Designing a minibinder against an Archangium carrier domain-containing protein

The target, possibly one domain of the full protein: MDRNQFEDRLLTFIRKLCVENGITADIGRDTALFENRLINSMRIIDLMGFIESELSIEVPEDKLTMNFFRTPRVISDTFCPLGGDAKA

The starting binder, 91 residues long: SKEALRREFEERFAAFEEELLKAFEAKDLARLKEIIKNFEPEEEFLEELEEFVEEIIEESEDEEERRKRVKLALRVVKAHYKEPLEEFLRQ

Structure prediction before any mutation:
């Protein structure tokens, strides 16, 4: 999957999570998701499900902490290479 | 020993996971609260886990997808508590 295509789908997914929690925010690739309180810590679980589904991977145990999910760009930089994509 | 501490954590977490999954399958919210309180009382992170599992129980979605989400939550929680233990043991 193309990195930009993954990021676009990821942004759509994150905006959906925010709307479901009553939050309307302008979310870009570098938006700090937890520092701005747009999502709570347990939303990592939803992000993991999305990532594993889109990239056909299992998220490694050492990548399950909040710092790997800080922004949409950090998410794509961390996980897209794990999906066996020849180009990041 | 360090290996005994890791084994104790693994056993304690496995018991917690088993009981939480049983409460989830039974949709037993009172038992869920008890299990979480007994594992680590007054912990904000586990309060968020409780709320997350309660939301999943109330959804009328695919049972397999709901079970998958709860298992993912347990992986995140395990990582959260295991990392400080591993850091301590590396000293």
């Amino acid at each position: 999957m193309d990195r930009n295509q993954f990021e676009d789908r990821l942004l759509t997914f994150i905006r959906k999570l925010c709307v479901e929690n009553g939050i309307t925010a302008d979310i870009g690739r570098d938006t700090a998701l937890f520092e701005n309180r747009l999502i709570n810590s347990m939303r990592i679980i939803d992000l993991m499900g999305f990532i594993e589904s889109e990239l056909s991977i299992e998220v490694p145990e050492d990548k399950l902490t909040m710092n790997f999910f800080r922004t949409p760009r950090v998410i794509s930089d961390t996980f897209c290479p794990l999906g066996g994509d020849a180009k990041a | 020993s360090k290996e005994a501490l890791r084994r104790e954590f693994e056993e304690r977490f496995a018991a917690f996971e088993e009981e939480l999954l049983k409460a989830f399958e039974a949709k037993d919210l009172a038992r869920l609260k008890e299990i979480i309180k007994n594992f680590e009382p007054e912990e904000e992170f586990l309060e968020e886990l409780e709320e997350f599992v309660e939301e999943i129980i109330e959804e009328s979605e695919d049972e397999e997808e709901r079970r998958k989400r709860v298992k993912l939550a347990l992986r995140v929680v395990k990582a959260h508590y295991k990392e400080p233990l591993e850091e301590f043991l590396r000293q």

The site centers on a target helix presenting Met42, Ile44, Ile45 and Met48, with Leu64 on a nearby loop and acidic Asp46, Glu52 and Glu61 alongside. The binder meets it with helices 3 and 4. All structures here are modeled, and every statement about binding is a prediction from them, not a measurement. Below, residues are the binder's unless marked as the target's, and each round mutates the incumbent, the best design so far.

1. With p.Leu49Tyr/p.Ala79Asn, predicted affinity is essentially unchanged, and the starting design remains the incumbent. Tyr49 rests on target Met42 as leucine does, and Asn79 keeps alanine's contact with target Leu64, although Phe45 loses target Ser41. Both positions seem to tolerate a somewhat larger, more polar side chain.

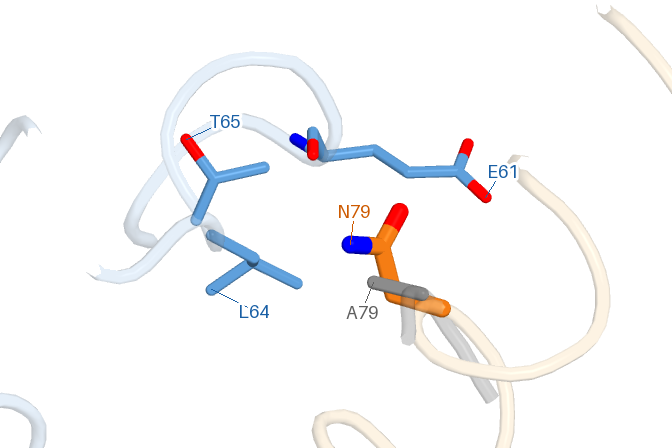
The p.Ala79Asn site, with the old side chain gray, the new one orange, and target Glu61, Leu64 and Thr65 blue. Each close-up shows one of several predicted models, with close polar atoms joined by dashes; the description keeps to bonds found in a majority of the models.

2. The variant p.Arg69Ala/p.Ala73Glu/p.Lys82Met comes out behind in the prediction and is dropped. It cannot be placed reliably on the target. The mutations remove the charges pairing with target Asp46 and Glu61 and put a carboxylate where Ala73 touches hydrophobic target Ile45; any of these could be responsible.

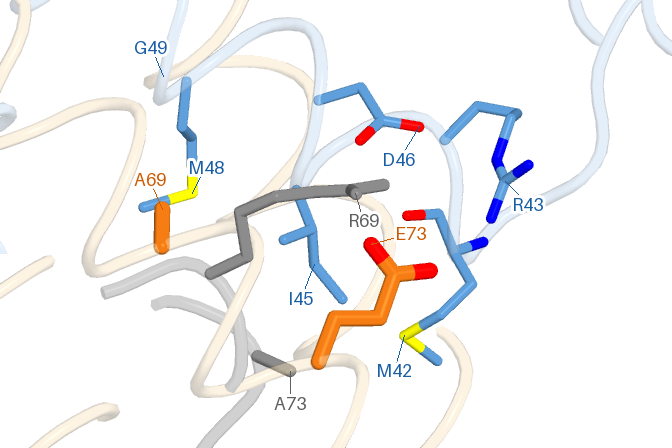
Mutations p.Arg69Ala/p.Ala73Glu, laid onto the incumbent's pose near target Ile45 and Asp46.

3. Introducing p.Phe52Val/p.Glu55Asp leaves predicted binding about level, so the incumbent stays. Valine keeps phenylalanine's contact with target Met42 but no longer reaches target Ile45, and the shorter Asp55 gives up a glancing contact with target Arg43. The aromatic ring appears dispensable.

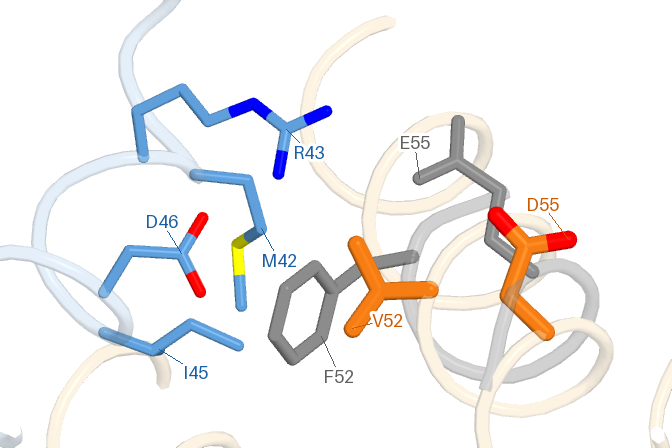
Mutations p.Phe52Val/p.Glu55Asp beside target Met42, Arg43 and Ile45.

4. The pair p.Leu21Arg/p.Phe52Ala makes no appreciable difference to predicted affinity and is not kept. Position 21, on helix 1, has no stable target contact either way. Even alanine at 52 still touches target Met42, suggesting that a methyl group is enough there.

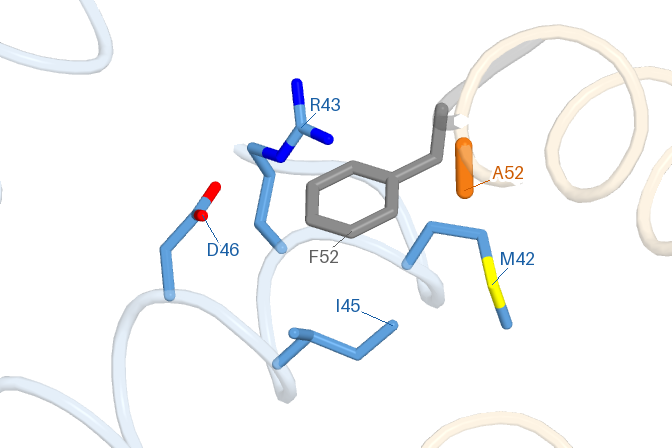
The p.Phe52Ala site with target Met42 and Ile45.

5. For p.Asn38Gly/p.Phe52Ala/p.Lys78Arg, predicted affinity is higher, making this the incumbent. Whereas Lys78 has no steady partner, Arg78 lies against target Glu61 and forms a salt bridge with it. Glu48 also gains a contact with target Asn40. Since position 38 stays off the interface and Ala52 brings no evident gain in round 4, arginine is the likeliest contributor, though it is not isolated.

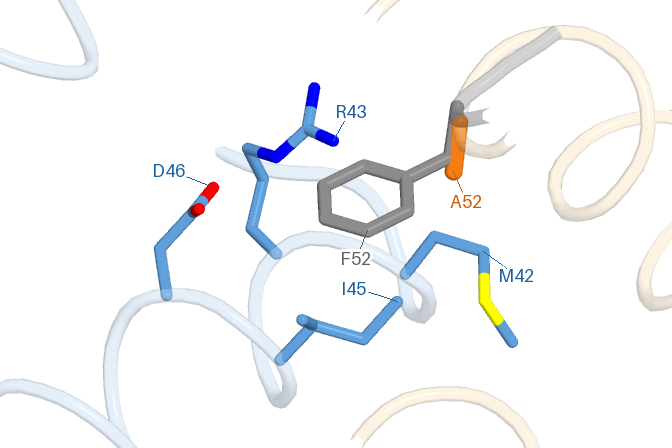
Mutation p.Phe52Ala among target Met42, Arg43, Ile45 and Asp46.

6. The combination p.Ala52Gly/p.Ala79Gly is predicted to diminish binding sharply and is discarded. No convincing complex emerges. Glycine removes the methyl groups touching target Met42 and Leu64, and it also favors helices poorly, so lost packing and a looser backbone are both plausible causes.

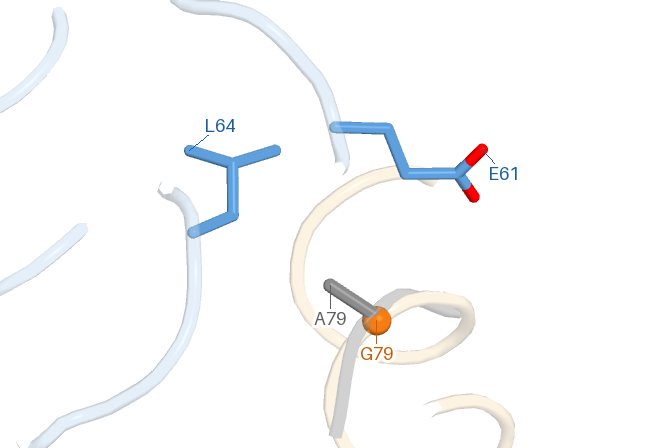
Mutation p.Ala79Gly, superimposed on the incumbent's pose beside target Glu61 and Leu64.

7. With p.Glu48Thr/p.Arg69His/p.Lys82Asn, predicted affinity is much lower, and the incumbent stands. The variant's placement is uncertain. In the incumbent, Glu48 hydrogen-bonds to the backbone and side chain of target Ser41, which threonine may be too short to reach. Asn82 cannot replace the salt bridge to target Glu61, while Arg69 at this stage only grazes target Ile45 and Asp46.

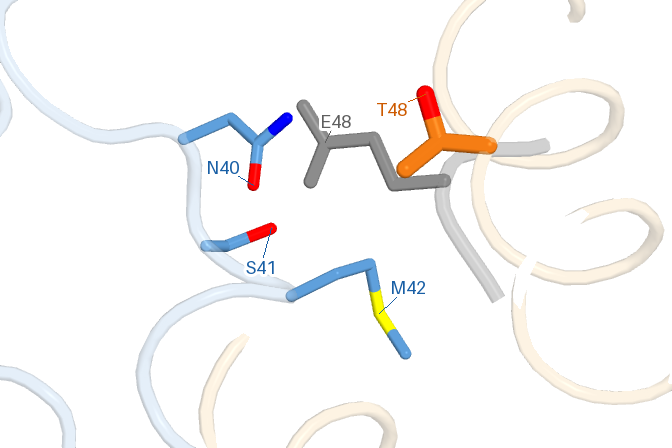
The p.Glu48Thr site with target Asn40, Ser41 and Met42.

8. The variant p.Glu48Leu/p.Val76Trp comes out far behind in the prediction and is set aside. Without a dependable bound model, the reasons are inferred: leucine's side chain cannot hydrogen-bond to target Ser41, and tryptophan may overfill the space where Val76 meets target Ile44 and Met48.

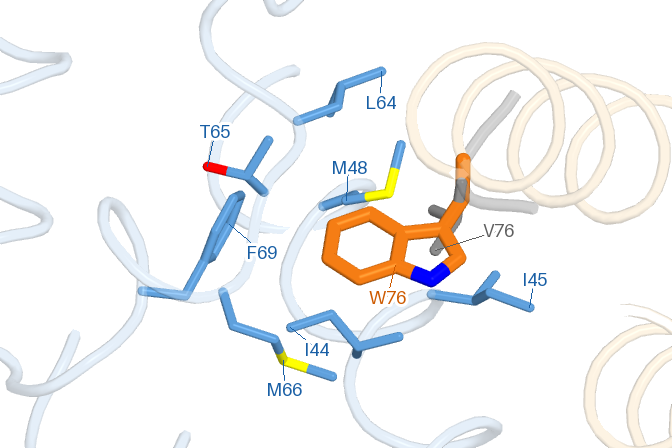
Mutation p.Val76Trp amid target Ile44, Ile45, Met48 and Leu64.

9. Together, p.Leu72Asn/p.Val76Leu are predicted to boost binding, and both are carried forward. Asn72 preserves the contact with target Met48, while position 76 now touches target Met42 and Ile44 instead of Ile44 and Met48. A modestly longer aliphatic side chain may fit this patch better. The gain comes despite Glu48 losing its hydrogen bond to the target Ser41 backbone.

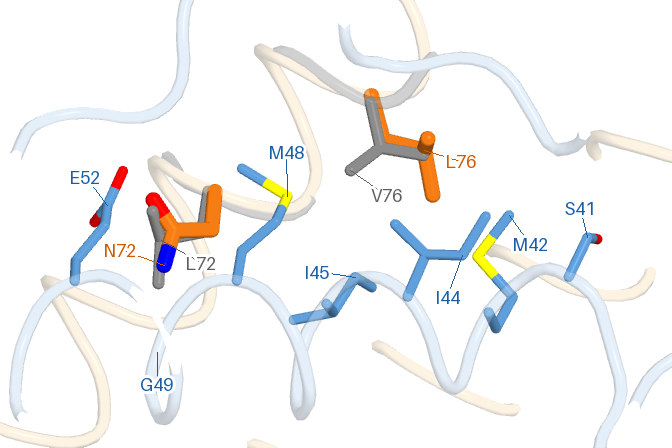
Mutations p.Leu72Asn/p.Val76Leu with target Met42, Ile44 and Met48.

10. Predicted affinity holds about steady with p.Leu49Phe/p.Arg75Lys, so neither is adopted. Phe49 still contacts target Met42. Lys75 retains arginine's packing on target Met48 and hydrogen bond to the target Val59 backbone, and adds target Leu64, but loses the salt bridge to target Glu52. Asn72 picks up a hydrogen bond to that glutamate, while Arg69 loses its bridge to target Asp46. The gains and losses may cancel.

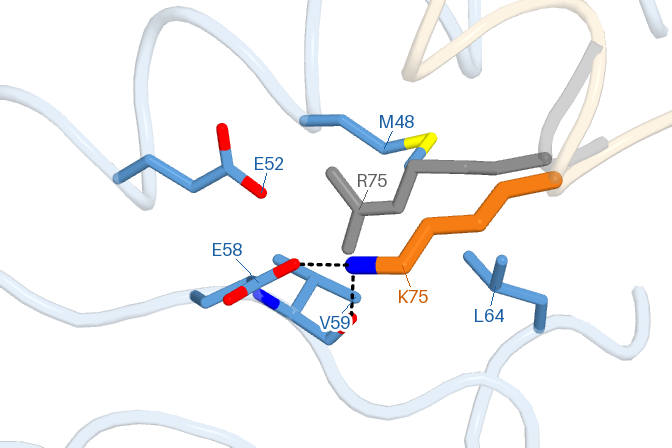
The p.Arg75Lys site with target Met48, Glu52, Val59 and Leu64.

11. For p.Arg69Asn/p.Asn72Glu, predicted affinity is far lower, and the incumbent is retained. The variant finds no well-defined position on the target. Removing the arginine paired with target Asp46 while adding a carboxylate near target Met48 and Glu52 probably makes helix 4 a poor electrostatic match.

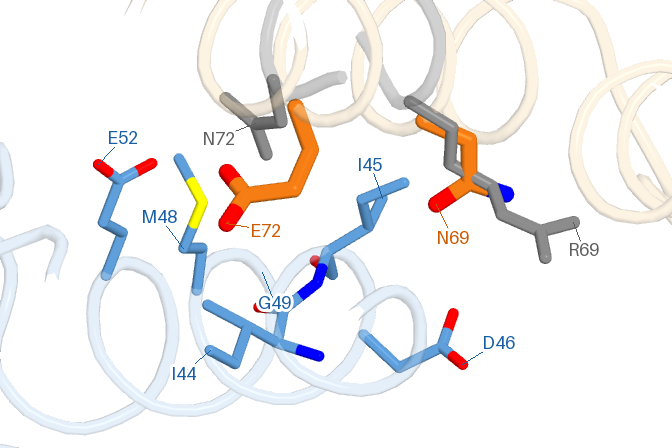
Mutations p.Arg69Asn/p.Asn72Glu, laid onto the incumbent's pose near target Asp46, Met48 and Glu52.

12. The set p.Glu48Val/p.Glu55Tyr/p.Arg69Leu is predicted to diminish binding greatly and goes no further. Its bound arrangement is unresolved. The incumbent's Glu48 hydrogen-bonds to target Ser41, and Glu55 and Arg69 form salt bridges with target Arg43 and Asp46, respectively. Uncharged, largely hydrophobic replacements presumably suit this polar edge badly.

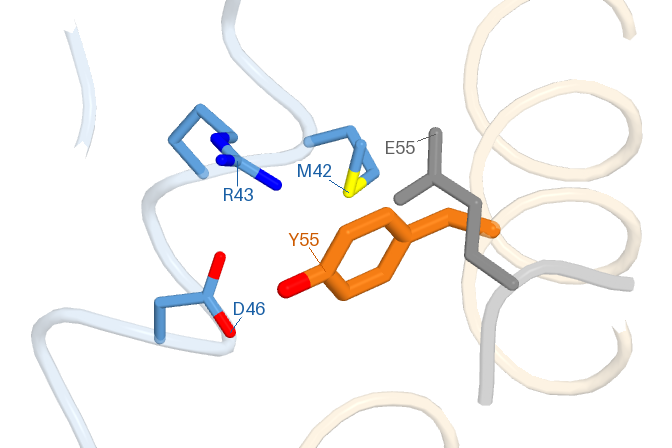
Mutation p.Glu55Tyr beside target Met42, Arg43 and Asp46.

13. The variant p.Ala73Leu/p.Lys82Arg comes out ahead in the prediction and becomes the incumbent. Leucine offers target Ile45 more hydrophobic surface than alanine, and Arg82 adds packing to the salt bridge with target Glu61; either could help. Elsewhere, Glu48 gains target Met42, Ile56 gains target Ile45 and Glu51 hydrogen-bonds to target Asn40, while Leu49 and Glu83 let go of target Met42 and Thr65.

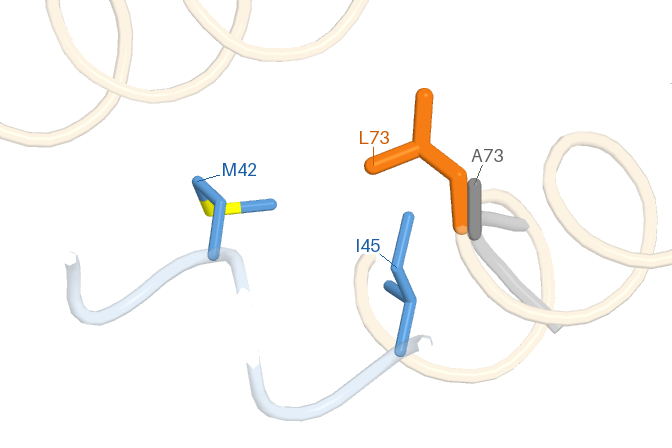
The p.Ala73Leu site with target Met42 and Ile45.

14. With p.Asn72Tyr/p.Leu73Tyr/p.Ala79Arg, the design falls far behind in the prediction and is rejected. No trustworthy complex is obtained. All three side chains grow where the incumbent already touches target Ile45, Met48 and Leu64, so crowding is a reasonable guess. Asn72's hydrogen bond to the target Ile45 backbone is probably lost too.

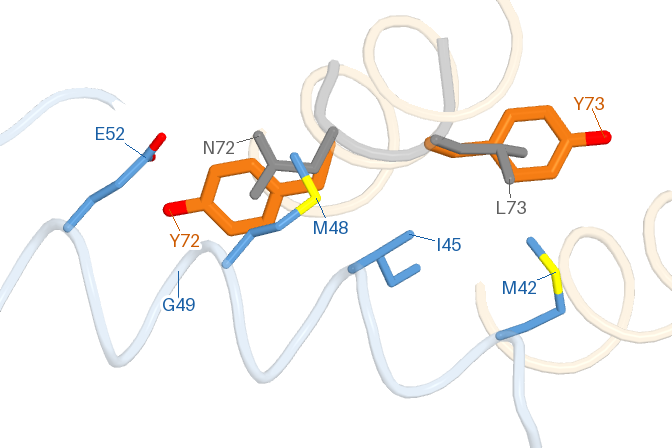
Mutations p.Asn72Tyr/p.Leu73Tyr, superimposed on the incumbent's pose by target Ile45 and Met48.

15. Predicted affinity is higher with p.Val70Ala/p.Glu83Arg, and both mutations join the incumbent. Position 70 has no persistent target contact before or after. Position 83 trades target Asp62 for target Thr65, and reversing its charge may relieve repulsion near that acidic stretch. The contacts alone do not explain the gain, since Glu51's hydrogen bond to target Asn40 and Arg82's packing against target Glu61 disappear.

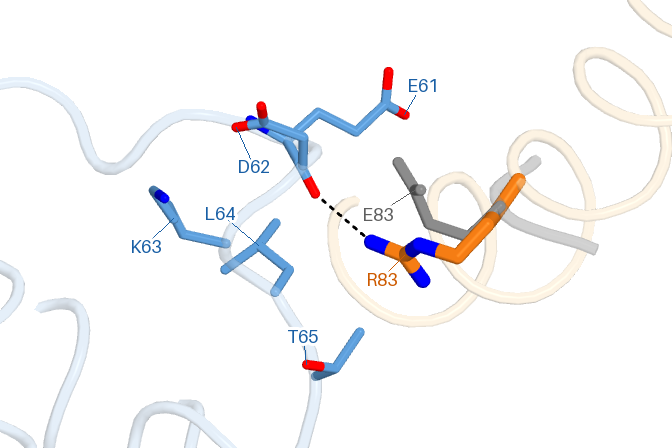
Mutation p.Glu83Arg with target Glu61, Asp62 and Thr65.

16. The combination p.Leu73Glu/p.Arg75Ala/p.Arg78Lys is predicted to diminish binding severely, leaving the incumbent in place. The variant has no reliable bound geometry. Glu73 would put charge against target Ile45, and Ala75 cannot reproduce arginine's contacts with target Met48, Glu52 and Val59. Lys78 restores a residue that earlier fails to engage target Glu61. Their shares in the loss cannot be separated.

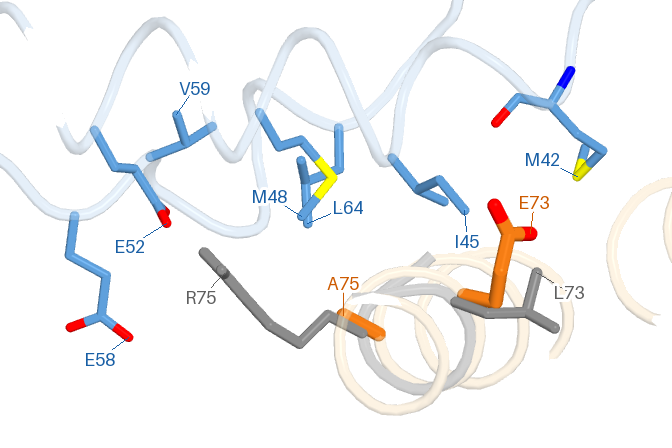
Mutations p.Leu73Glu/p.Arg75Ala, laid onto the incumbent's pose near target Ile45, Met48, Glu52 and Val59.

The best design comes from round 15, with a confidently modeled interface and much higher predicted affinity than the start: SKEALRREFEERFAAFEEELLKAFEAKDLARLKEIIKGFEPEEEFLEELEEAVEEIIEESEDEEERRKRAKNLLRLVRAHYRRPLEEFLRQ

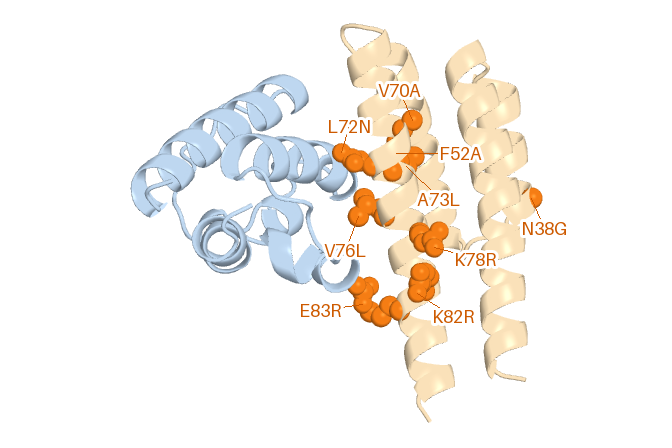
The final complex, with the target pale blue, the binder pale orange, and side chains that differ from the start as orange spheres.

The predictions favor a binder with a moderately sized aliphatic center: Leu73 and Ile56 against target Ile45, and Leu76 against target Met42, Ile44 and Leu64. Alanine suffices at 52 and 79, while Asn72 combines packing with a hydrogen bond to the target backbone.

Around that center, they favor Glu48 hydrogen-bonding to target Ser41, and arginines at 69, 75 and 78 pairing with target Asp46, Glu52 and Glu61, respectively, though lysine appears acceptable at 75. Arginines at 82 and 83 also accompany predicted gains.

They disfavor variants that put glutamate at 72 or 73, add large aromatics at 72, 73 or 76, reduce both 52 and 79 to glycine, or replace Glu48 or Arg69. Because every round changes several residues together, these preferences are firmer for the combinations than for any single mutation.